# Fitting a nanobody to ThiS

How does a binder grip a surface where charged side chains and exposed backbone lie among small hydrophobic patches? Polar groups that give up water need new partners, while nonpolar ones need a close fit. That is the problem posed by this site on the sulfur carrier protein ThiS from Gammaproteobacteria. All structures and binding effects here are predicted by computation, not measured.

Target: MIIRVNGQPRDIPESCSAQHLITLLEMQNDKIAMEVNLEIVPRSTYSDFILKADDNVEIVRAIGGGKL

Starting nanobody: QVQLQESGGGLVQAGGSLRLSCAASRSIDSLGNINWYRQPPGMQRELVATIDSNDKTYYADSVKGRFTISRDRARNTVYLQMNSLKPEDTGVYYCNALELIRGTRRAYNYWGQGTQVTVSS

Folding the sequences together gives this model.
């Protein structure tokens, strides 16, 4: 099925979870925030949250605090 | 409740082949996506392959052309055929199944215990 991730179309499995998506994108180790259709998806729910065709997914990385 | 049991892991020489099996305690036709993940030593779990409810398959770039996921509905089993194995394929391989809760965006998540694959040079 096709969804949009940060404005780019992506073909993912049917009934793909939010956790599965971040694993496909190799972001499983990143500190991220996710919105699906403008609604926040808490990270604690990623393994249970199921994406649907034509979902608009926005993923942002947390701003890193550099040490100097 | 679904029980998943992996088997078929072991020690193999580089360039060799293994076939992993994931046996389910319930019909795999009622499960959504069935996935293989692996955890290399000292690394996080990564997706290897997926077969969806429509038999569409997806592979990590690192295994494309070498690994094949398939299912046997009569045996309630999903296979991962691993060819042209490399030392970097070493890790614990996990079977995972998602079962959609009808009418929701939620799913039950089932995991097997894992099977060790070691590829020696």

Numbering runs sequentially along each chain rather than by an antibody scheme, and residues are the nanobody's unless marked as the target's. Each mutant is compared with its parent, the best design so far.

## 1. R106T

Problem: What does R106T do in CDR3?

Solution: R106T gives a predicted loss. R106 forms a salt bridge with target D48, which threonine cannot replace. The mutant has no reliable pose, so it is only an inference that this bridge steadies the starting design.

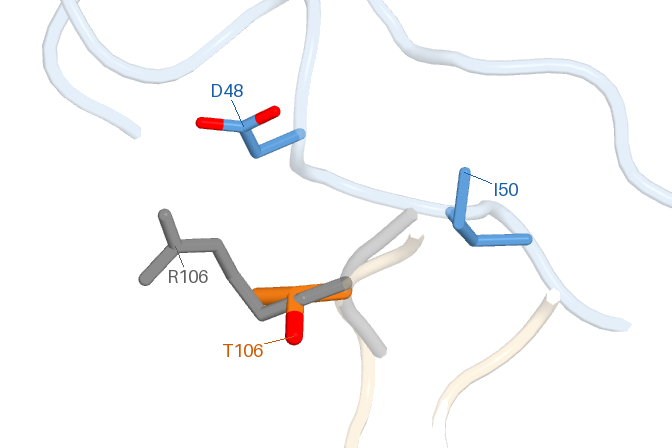
R106T beside target D48 and I50, with the old side chain gray, the new one orange and target residues blue. Here and below, any dashes link polar atoms that lie close in one sampled model; some don't hold up in repeat predictions, and the text doesn't count them.

## 2. D52H

Problem: How does D52H fare in CDR2?

Solution: D52H brings a predicted loss. D52 rests against target E14 and hydrogen-bonds to its backbone. A ring may fit poorly so near the main chain, though the mutant cannot be placed with confidence.

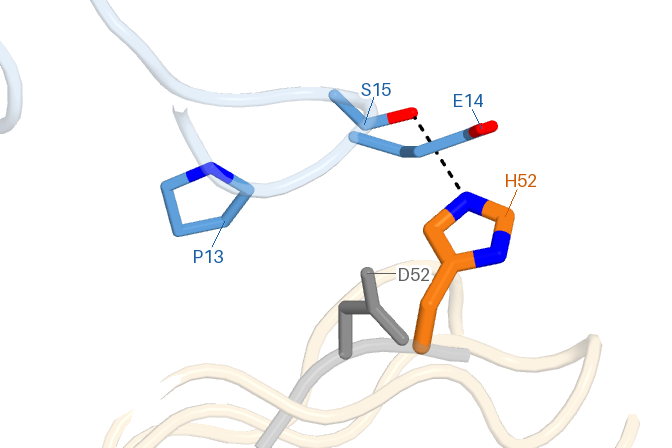
D52H near target P13, E14 and S15.

## 3. N33I

Problem: What follows when N33I makes a CDR1 position nonpolar?

Solution: The prediction for N33I is about level, so the parent stays. Hydrogen bonds to the backbone of target E14 and S15 give way to packing against target P13 and C16, plausibly an even trade.

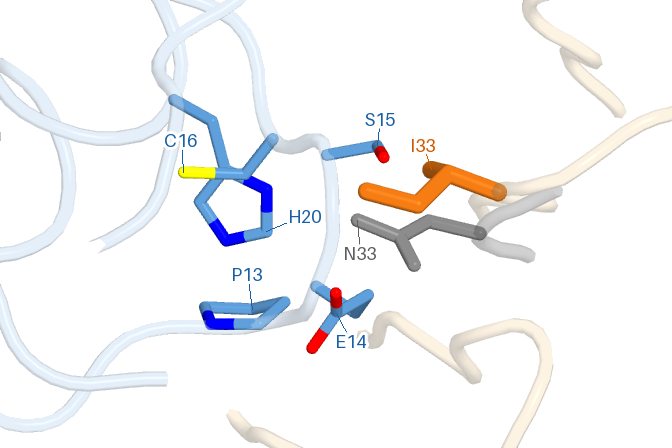
N33I with target P13, E14, S15 and C16.

## 4. R106I+A107N

Problem: How does CDR3 respond to R106I+A107N?

Solution: The pair yields a predicted loss. Isoleucine cannot keep the salt bridge to target D48. A107 pairs backbones with that residue and lies against target I50, where asparagine may be too large or polar. With no dependable pose, the cause stays open.

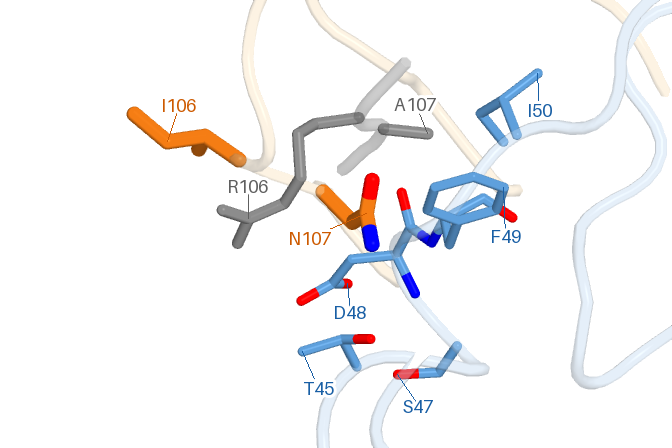
R106I+A107N laid onto the parent's pose, by target D48 and I50.

## 5. Y58F+L98I

Problem: Do the conservative changes Y58F+L98I matter?

Solution: Together they leave the prediction essentially unchanged and are not kept. In CDR2, F58 loses tyrosine's hydrogen bonds to target D11 and the target I12 backbone but still lies against both residues and target P13, suggesting the hydroxyl is dispensable. CDR3 position 98 only grazes ThiS either way.

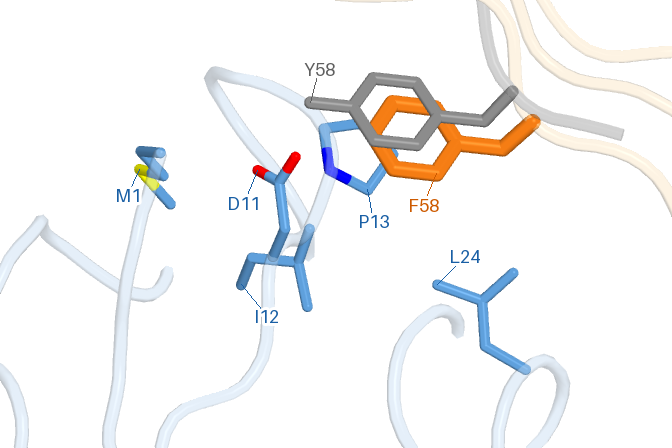
Y58F beside target D11, I12 and P13.

## 6. Y58R+R105K

Problem: What comes of Y58R+R105K?

Solution: A predicted loss results. Y58R removes the ring lying against target P13. In the parent's CDR3, R105 packs against target F49 and K52, hydrogen-bonds to the target I50 backbone and forms a salt bridge with target D55. Lysine keeps the charge but lacks arginine's flat, branched tip. No trustworthy pose emerges, and either change could be responsible.

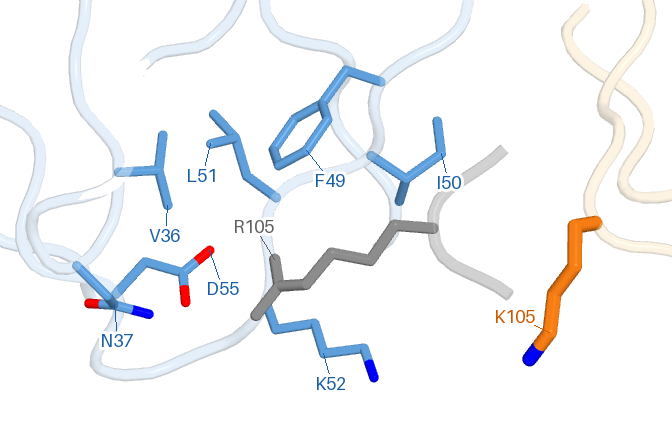
R105K laid onto the parent's pose, among target F49, I50, K52 and D55.

## 7. Y58F+R105F

Problem: What if both positions take phenylalanine, in Y58F+R105F?

Solution: This is also a predicted loss. The pose is uncertain, but phenylalanine cannot form a salt bridge with target D55. Because Y58F is tolerated alongside L98I, suspicion falls on R105F, although this mutant does not isolate it.

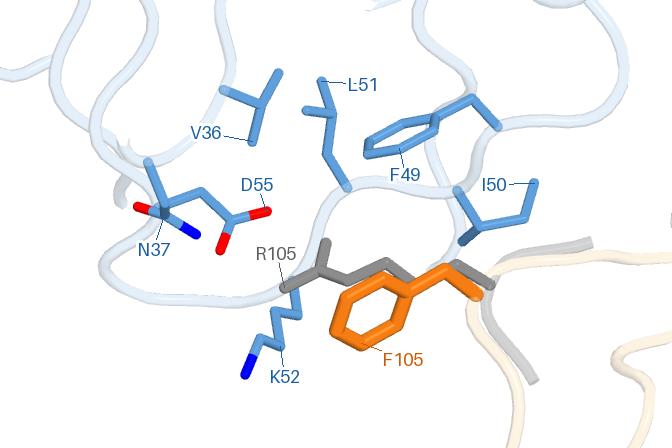
R105F near target F49, K52 and D55.

## 8. L31F+N33S

Problem: Where does L31F+N33S take CDR1?

Solution: The prediction holds about steady, and the parent remains. Neither residue at 31 makes lasting contact. Serine gives up the hydrogen bonds of N33 to the target backbone, while N35 gains one to target H20 and L100 meets target S15, perhaps in compensation.

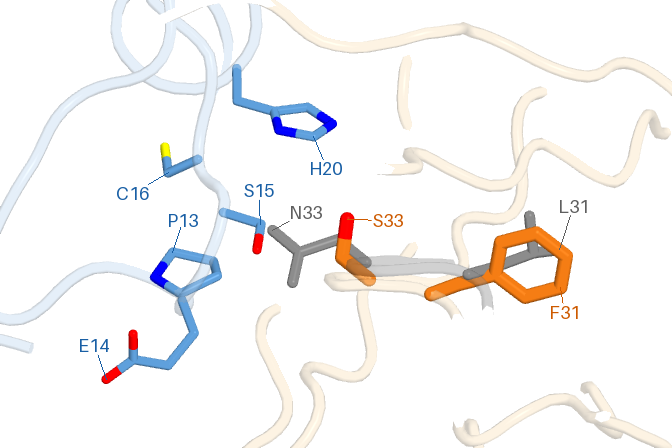
L31F+N33S with target E14, S15 and H20.

## 9. Y58I+R102K

Problem: What is the effect of Y58I+R102K?

Solution: The pair delivers a predicted gain and becomes the parent. I58 leaves target D11 and I12, keeps target P13, and settles against the target helix at H20, T23 and L24. N33 and N35 also gain contacts with target H20. A branched hydrocarbon plausibly suits this patch. CDR3 position 102 has no lasting contact before or after, but the changes are not tested apart.

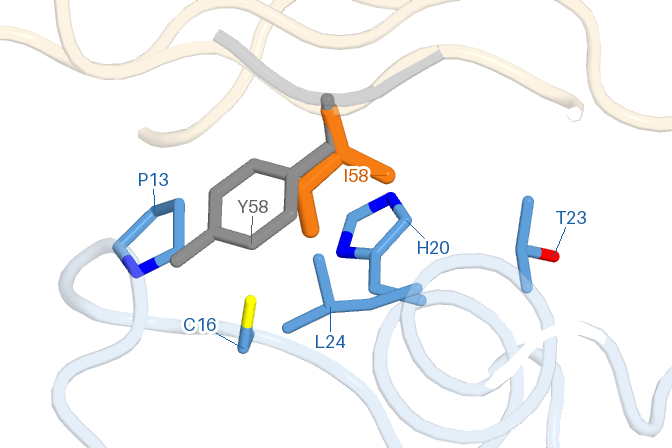
Y58I, with the old binder laid onto the new pose, by target P13, H20, T23 and L24.

## 10. D52N+L98Q

Problem: How do the amides of D52N+L98Q perform?

Solution: They produce a predicted gain, and both carry forward. N52 keeps the hydrogen bond to the target E14 backbone while shedding a negative charge near that glutamate. Q98 hydrogen-bonds to the target S47 backbone, where leucine only brushes the surface. Either may help, even as K56 loses its salt bridge to target D11.

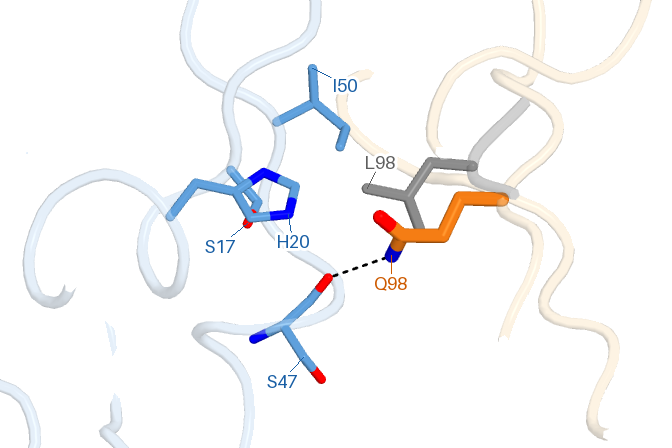
L98Q among target S17, H20, S47 and I50.

## 11. N33S

Problem: What does N33S do alone in this parent?

Solution: N33S is predicted to be roughly neutral and is not adopted. N33 hydrogen-bonds to the target S15 backbone and leans on target H20, whereas serine scarcely reaches either. The contacts do not explain why this costs so little.

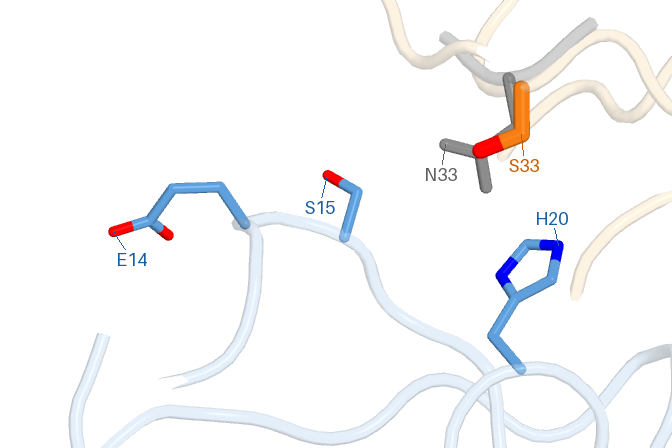
N33S near target E14, S15 and H20.

## 12. R105F

Problem: And what of R105F by itself?

Solution: R105F causes a large predicted loss. No convincing pose remains. A ring could still offer packing to target F49, so the likelier deficit is arginine's polar bonding to target D55 and the target I50 backbone.

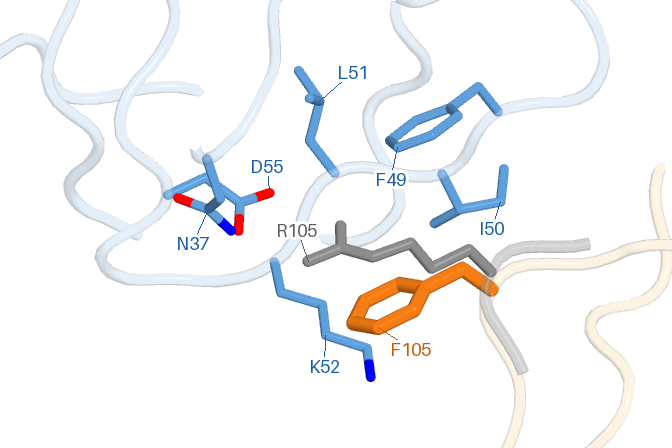
R105F laid onto the parent's pose, beside target F49, I50 and D55.

## 13. Q98H+R105N

Problem: How does the polar pair Q98H+R105N behave?

Solution: The predicted loss is large. Asparagine is uncharged and probably too short to reach target D55, and histidine may miss glutamine's bond to the target S47 backbone. The complex is too uncertain to confirm either idea.

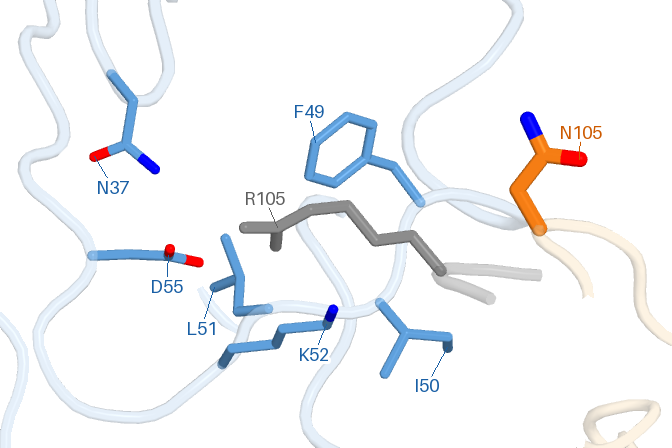
R105N laid onto the parent's pose, near target I50, K52 and D55.

## 14. N33T+K56S

Problem: What happens with N33T+K56S, spanning CDR1 and CDR2?

Solution: The mutant shows a predicted loss. T33 only skims target S15 and H20, and S56 largely gives up lysine's packing against target P13. N52 gains contact with that proline but loses its bond to the target E14 backbone. Loosening these neighbouring contacts together may account for the result.

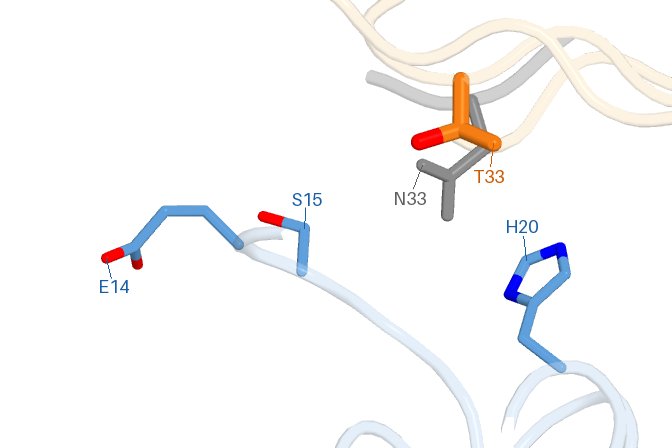
N33T beside target E14, S15 and H20.

## 15. L31I

Problem: Does swapping isomers with L31I make a difference?

Solution: L31I earns a predicted gain and joins the parent. Neither side chain touches ThiS steadily, but the G32 backbone now hydrogen-bonds to target S15, and N33 adds bonding and packing there. The effect seems indirect, with isoleucine perhaps adjusting the shape of CDR1.

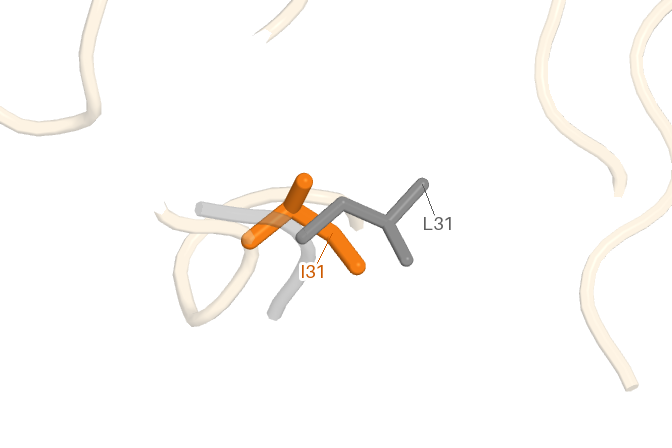
L31I, with no target residue close enough to draw.

## 16. G32L+R106K

Problem: What should we expect from G32L+R106K?

Solution: The outcome is a predicted loss. L32 lies against target S15 and I50, but glycine's backbone hydrogen bond to that serine disappears, as does packing on it by N33 and L100. Position 106 only grazes ThiS with either residue. Crowding by leucine is plausible, though not isolated.

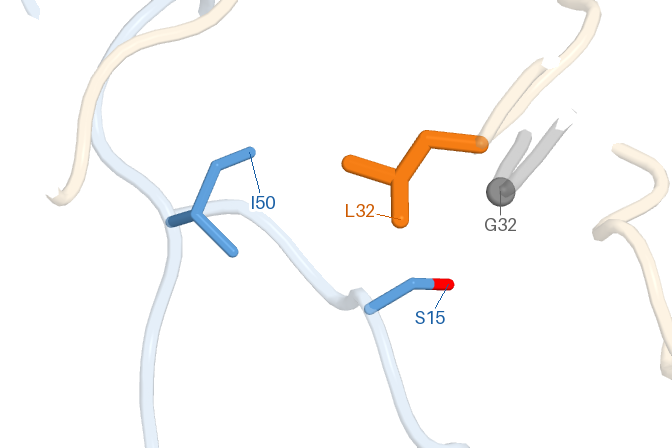
G32L with target S15 and I50.

## 17. R105L

Problem: How does an aliphatic side chain serve in R105L?

Solution: A large predicted loss follows R105L. Leucine resembles arginine's hydrocarbon stem but offers target D55 no partner, and the mutant finds no reliable pose. Hydrophobic contact alone appears insufficient.

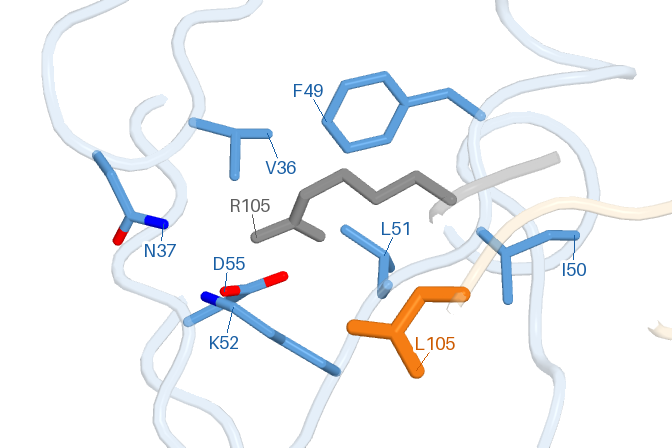
R105L among target F49, I50, K52 and D55.

## 18. T50K+R105M

Problem: What do the long, flexible side chains of T50K+R105M bring?

Solution: They bring a large predicted loss. In CDR2, T50 packs against and hydrogen-bonds to target H20, where lysine may not fit. Methionine lacks the charge to pair with target D55. The pose is unresolved, and since changes at 105 alone cost heavily, the share due to T50K is unknown.

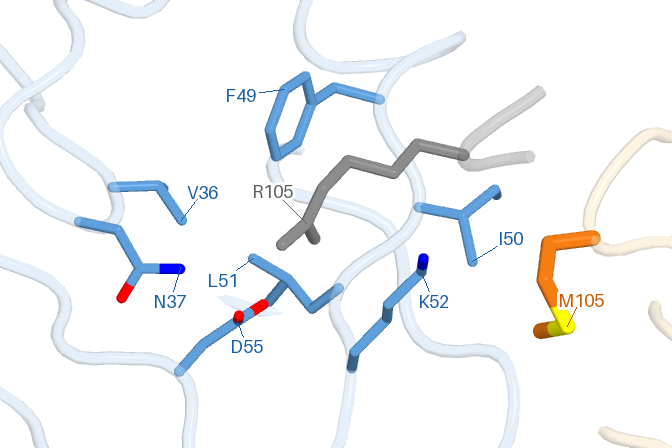
R105M laid onto the parent's pose, by target F49, K52 and D55.

## What this target wants

The best design is mutant 15, which carries L31I+D52N+Y58I+L98Q+R102K and shows a large predicted gain over the start, with a confidently modelled interface.

Final nanobody: QVQLQESGGGLVQAGGSLRLSCAASRSIDSIGNINWYRQPPGMQRELVATINSNDKTIYADSVKGRFTISRDRARNTVYLQMNSLKPEDTGVYYCNAQELIKGTRRAYNYWGQGTQVTVSS

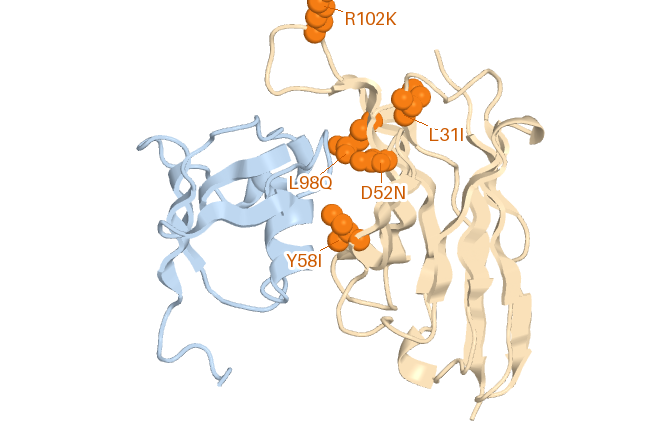
The final complex, with the target pale blue, the binder pale orange and side chains that differ from the start as orange spheres.

Most clearly, the predictions favor arginine at 105, which combines packing on target F49 with bonds to the target I50 backbone and target D55, despite the like charge of target K52 nearby. They also favor designs with isoleucine at 58, between target P13 and the helix, and neutral amides at 52 and 98, facing the backbone of target E14 and S47, although these changes arrive in pairs.

Isoleucine at 31 and glycine at 32 appear to help CDR1 meet target S15, while N35, T50 and framework L47 surround target H20. Position 33 is more forgiving, accepting isoleucine or serine in the parents tested.

The predictions argue against histidine at 52, threonine at 106 while arginine there bridges to target D48, and, less certainly, bulk at 32 or trimming 33 and 56 together. Above all, they disfavor every replacement tried for R105.